# Editing a minibinder against deoxyribose-phosphate aldolase

The target was deoxyribose-phosphate aldolase from Corynebacterium.

Target sequence: MKIYRTFLSDGVAVVDLAEENICVLPNRVEIANGDIATFAGFPTGQHHVLVKAAEARLAVEQGARLVIAVPASLGEHELLTEVVTLRQAVAHPATLAVALDTCTLDDDAIAAAAKVICTGGADAVCSGVYESRAAAHIALDGILPIIAIGPTPDHAVGADIWLATS

Starting binder sequence: GLSDFFIDFLLENALGNPELKYNNAELFQHVQEIEATLTPEEEVEALEQYYEDNKDDYSEIQKSFHLKFIEDYKEYIQ

All structures and changes in binding described here were predicted by computer, and none was measured in an experiment.

## Step 1: L10→R/Q32→H

In the starting design, which served as the first reference, L10 on the binder's first helix rested against target L80, and Q32 on its second helix hydrogen-bonded to target Q88. Replacing the pair was expected to hurt binding badly. The variant could not be placed reliably on the target. A charged arginine may be a poor partner for a leucine, though either substitution could have been responsible.

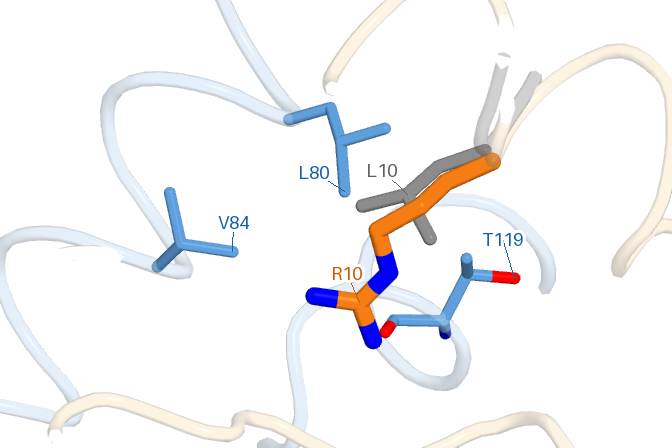
L10→R laid onto the earlier pose near target L80, V84 and T119, with the old side chain in gray, the new one in orange and target residues in blue. Each close-up shows one of several predicted models, with close polar atoms joined by dashes; the discussion ignores those that don't recur across predictions.

## Step 2: I7→Y/Q29→T

Binder I7, in the first helix, nestled among target H77, L80 and T81, while Q29, in the second, leaned on target Q88. These substitutions were expected to hurt severely, and no trustworthy binding arrangement emerged. Tyrosine may be too large for that space, and threonine is less suited to helices than glutamine, but their effects could not be separated.

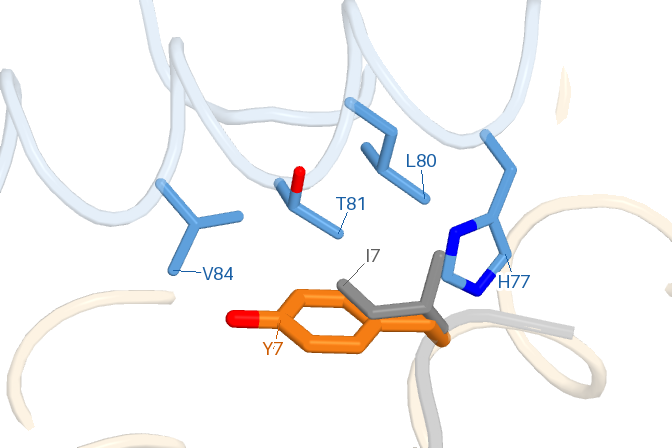
I7→Y beside target H77, L80, T81 and V84.

## Step 3: L11→K

L11, one turn beyond I7, lay against target E76, H77 and L80. A lysine here was expected to hurt. It kept the contact with E76 but lost H77 and L80. Having an opposite charge nearby apparently did not make up for the loss of leucine's branched, hydrophobic surface.

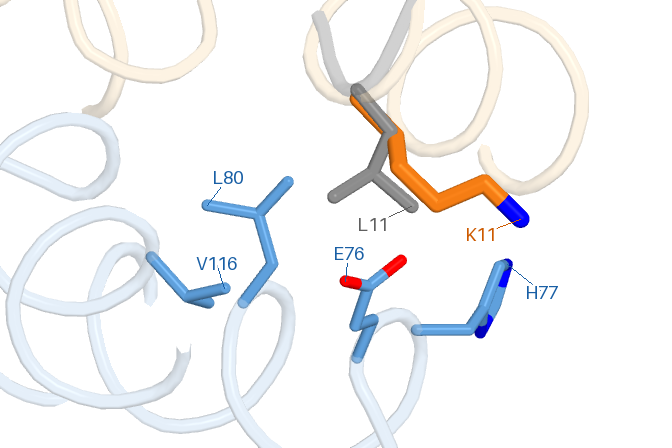
L11→K with target E76, H77, L80 and V116.

## Step 4: N24→E

From the binder's second helix, N24 made a hydrogen bond to the backbone of target T119. This single substitution was expected to hurt a great deal, leaving no convincing model of the complex. Asparagine can donate a hydrogen bond to a backbone carbonyl, whereas the longer, negatively charged glutamate cannot, which may explain the loss.

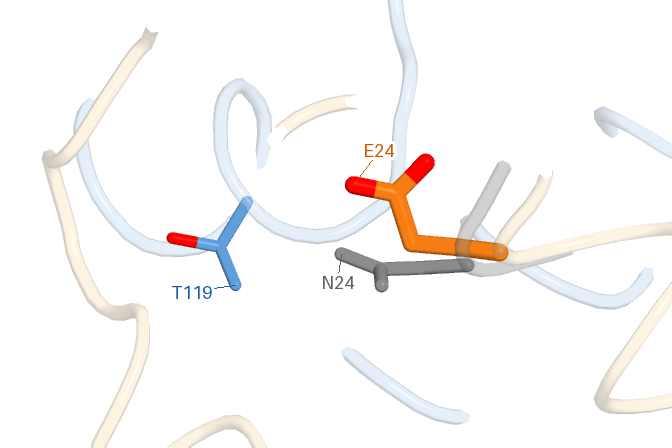
N24→E next to target T119.

## Step 5: D4→K/A25→W

Binder D4, early in the first helix, touched target H77. A25, in the second, sat against target V84 and R87, with its backbone hydrogen-bonded to Q88. Together the substitutions were expected to hurt.

K4 made no lasting contact, while W25 kept alanine's partners and also reached target G121. Losing H77 or accommodating the bulky ring may have outweighed that addition.

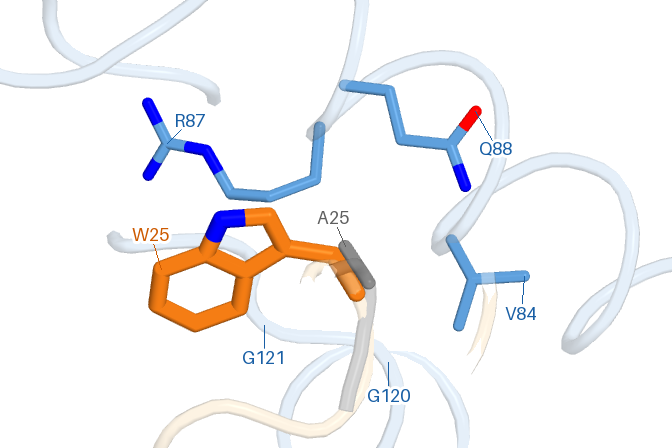
A25→W among target V84, R87, Q88, G120 and G121.

## Step 6: L11→F

This step put an aromatic ring in place of the leucine facing target E76, H77 and L80. It was expected to hurt sharply, and the binder's position became uncertain. Phenylalanine is also hydrophobic, so the site probably selects for size and shape as well as for a nonpolar surface.

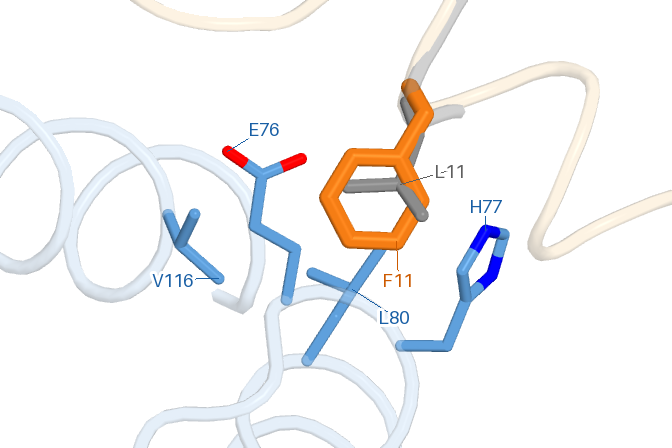
L11→F facing target E76, H77, L80 and V116.

## Step 7: D4→T

The binder's aspartate beside target H77 became a small, neutral threonine. The substitution was expected to help, and this variant became the reference. T4 only grazed H77, so the contacts did not explain the gain.

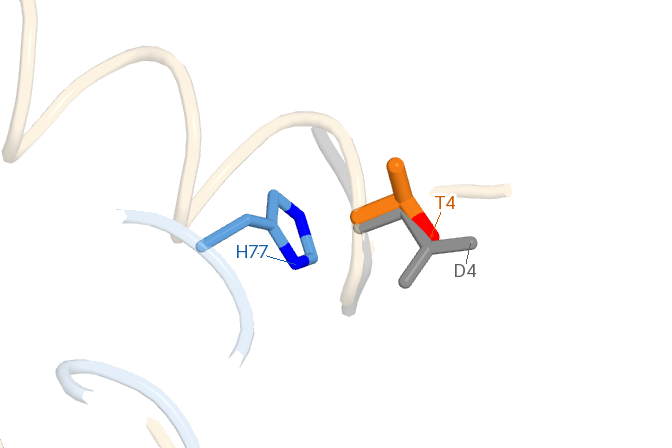
D4→T alongside target H77.

## Step 8: T4→D/N23→F

T4, in light contact with target H77, returned to aspartate, while N23, a binder loop residue with no consistent partner, became phenylalanine. The combination was expected to hurt considerably.

D4 merely brushed H77, and F23 found no stable contact. Elsewhere, binder K21 met target G121 and binder Y22 hydrogen-bonded to target D123, while A25 lost its packing against V84 and its bond to Q88. The loop may have rearranged at the second helix's expense.

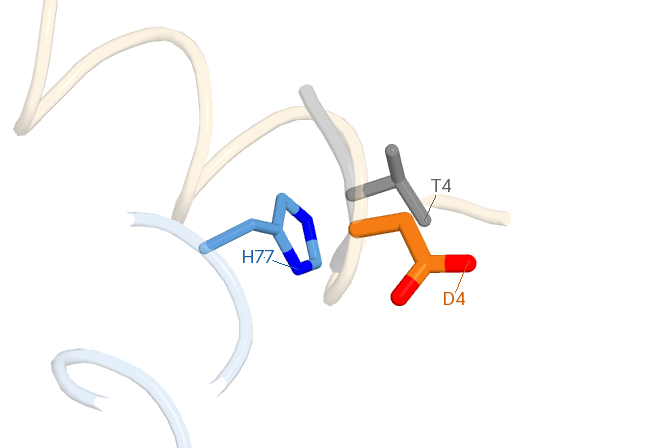
T4→D alongside target H77.

## Step 9: P18→K/N23→F

Both positions lay in the binder's loop, where P18 skimmed target C118 and N23 had no regular partner. This pair was expected to hurt greatly.

K18 lay against target C118 and I143 and hydrogen-bonded to the backbone of G142, while F23 stayed unengaged. As in step 8, binder Y22 picked up target D123 and A25 lost its hold on V84 and Q88. The repeated pattern cast suspicion on the shared N23→F, although it was never tested alone.

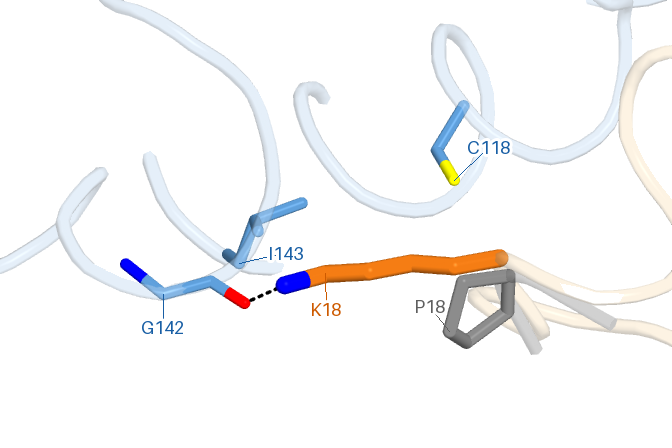
P18→K near target C118, G142 and I143.

## Step 10: N17→Q/Q32→M

In the reference, the binder's loop residue N17 only just reached target T119, and Q32 had a similarly faint contact with target Q88. Changing them was expected to hurt badly. Neither new side chain held on to the target, but such small losses did not readily account for so large an effect.

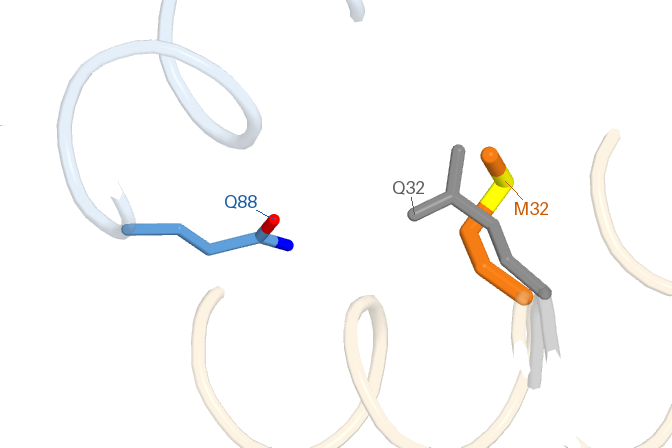
Q32→M with target Q88.

## Step 11: L15→K/K21→S

Within the binder's loop, L15 rested on target K115 and V116, and K21 on target C118. These substitutions were expected to help, and they joined T4 in the new reference.

K15 formed a salt bridge with target E76 while still touching K115. S21 hydrogen-bonded to the backbone of C118 and fitted against C118 and T119. Binder L11 also gained target V116, although the backbones of binder A14 and G16 lost their bonds to T119. A long, positive side chain plausibly suited E76, and a short hydroxyl the nearby backbone, but neither could be credited alone.

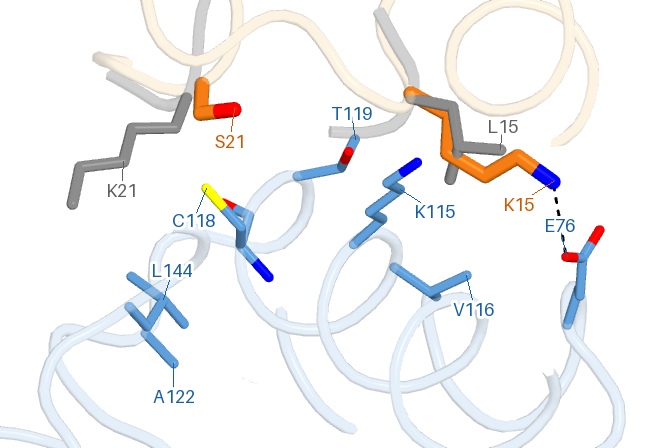
L15→K/K21→S with target residues including E76, K115, V116, C118 and T119.

## Step 12: G16→Y/A25→Q

Binder G16, in the loop, lightly touched target K115 and T119, while A25 contacted target V84, R87 and Q88. Enlarging both was expected to hurt severely. No dependable pose was found. Glycine may allow a loop shape that tyrosine cannot adopt, and glutamine may crowd the close approach that alanine permits.

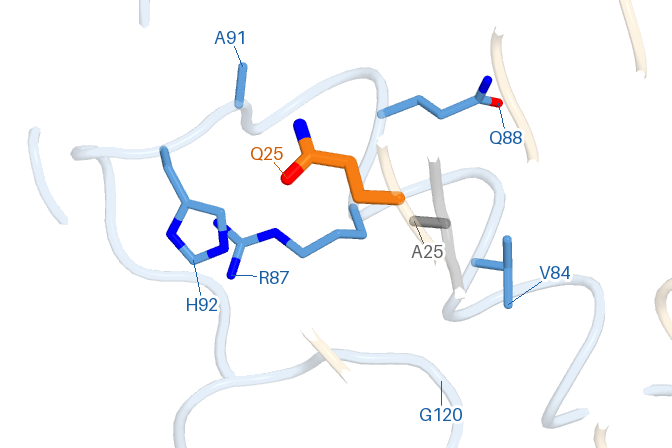
A25→Q among target residues including V84, R87 and Q88.

## Step 13: Q29→P

Q29 leaned on target Q88 from within the binder's second helix. Proline in its place was expected to hurt a great deal. P29 scarcely reached Q88, and the binder shifted, separating its L11 from V116, N24 from T119 and A25 from V84. Proline lacks the backbone hydrogen that helices rely on, so a local distortion probably spread across the interface.

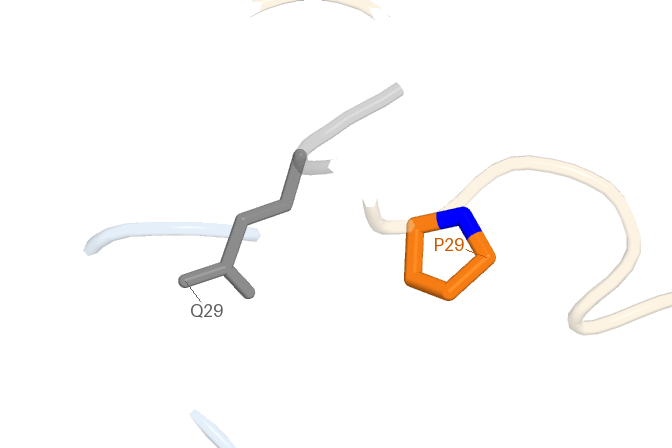
Q29→P with the old binder laid onto the new pose and no target residue near enough to draw.

## Step 14: L11→I/F28→E

Binder L11 now contacted target E76, H77, L80 and V116, and F28, in the second helix, covered target V84. The double substitution was expected to hurt heavily, and the complex could not be modelled with confidence. Glutamate against a hydrophobic valine was a likely liability, though isoleucine's different branching may also have mattered.

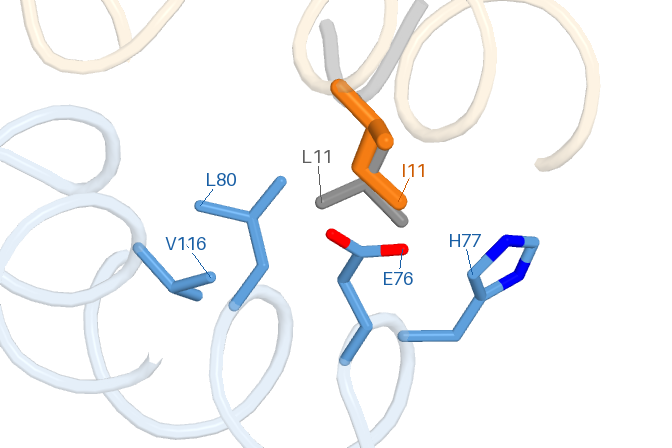
L11→I with target E76, H77, L80 and V116.

## Step 15: T4→D/P18→K

Binder T4 grazed target H77, and P18 had no persistent contact in this reference. The pair was expected to help and was carried forward with K15 and S21.

D4 packed against H77 and hydrogen-bonded to it. K18 lay along target C118 and bonded to the backbone of I143. The binder's loop regained its backbone bonds from A14 and G16 to T119, and G16 also bonded to the backbone of target K115. In exchange, S21 lost its packing against C118, and Q32 its bond to Q88.

Replacing the rigid proline may have let the loop settle, although D4 could also have contributed. Each substitution had fared badly beside N23→F in an earlier background, a reminder that a losing pair does not condemn both members.

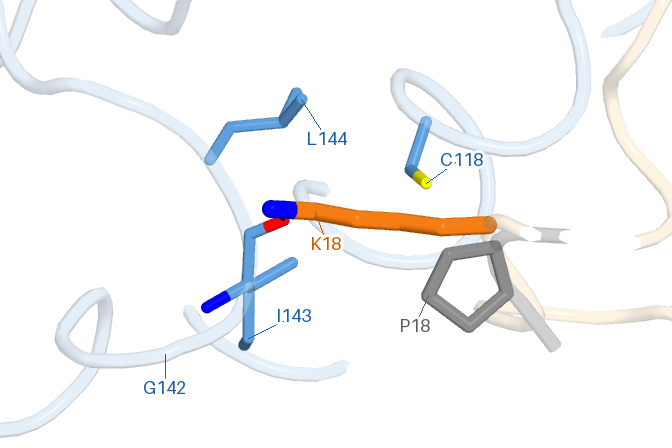
P18→K near target C118, G142, I143 and L144.

## Step 16: L10→H/F28→H

Binder L10 sat against target L80 and T119, and F28 against target V84. Histidines at both positions were expected to hurt substantially, so the reference stood.

H10 hardly reached its partners, though H28 stayed on V84. Binder Q29 gained a hydrogen bond to Q88, but D4 and D8 lost their grip on target H77. The more polar rings probably matched this hydrophobic patch poorly.

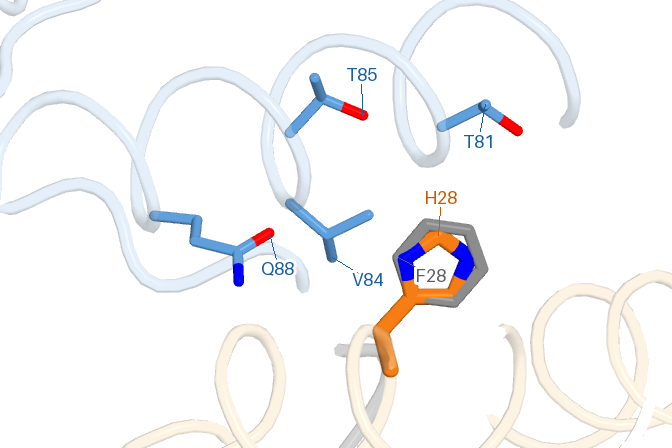
F28→H with target T81, V84, T85 and Q88.

## The final design

The best design came from step 15 and was predicted to bind far better than the start. With position 4 back to aspartate, its net changes were L15→K/P18→K/K21→S, all in the loop.

Final binder sequence: GLSDFFIDFLLENAKGNKELSYNNAELFQHVQEIEATLTPEEEVEALEQYYEDNKDDYSEIQKSFHLKFIEDYKEYIQ

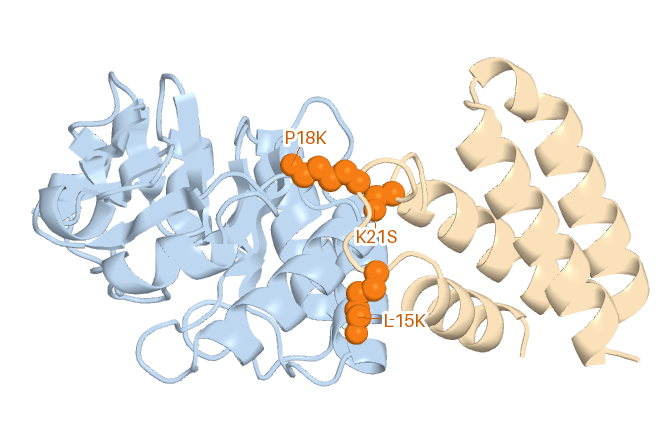
The whole final complex, with the target in pale blue, the binder in pale orange and side chains that differ from the start as orange spheres.

## What this target wants from a binder

The predictions favored closely fitting hydrophobic side chains against the target helix bearing H77, L80 and V84. Binder I7, L10 and L11 covered L80, while the small A25 and aromatic F28 covered V84. The evidence was clearest for leucine at position 11, since the others were changed only in pairs.

Around that patch they favored polar partners: binder D4 and D8 for target H77, Q29 beside target Q88, and a lysine at 15 for target E76. The target's backbone offered further anchors, with C118 bonded by a small serine at 21, I143 by a long lysine at 18, and T119 by asparagine at 24 and the binder's own backbone at A14 and G16.

The predictions argued against lysine or phenylalanine at binder position 11, glutamate at 24 and proline at 29. More tentatively, from paired substitutions, they discouraged charged or polar residues at 10 and 28, added bulk at 7, 16 and 25, and phenylalanine at 23.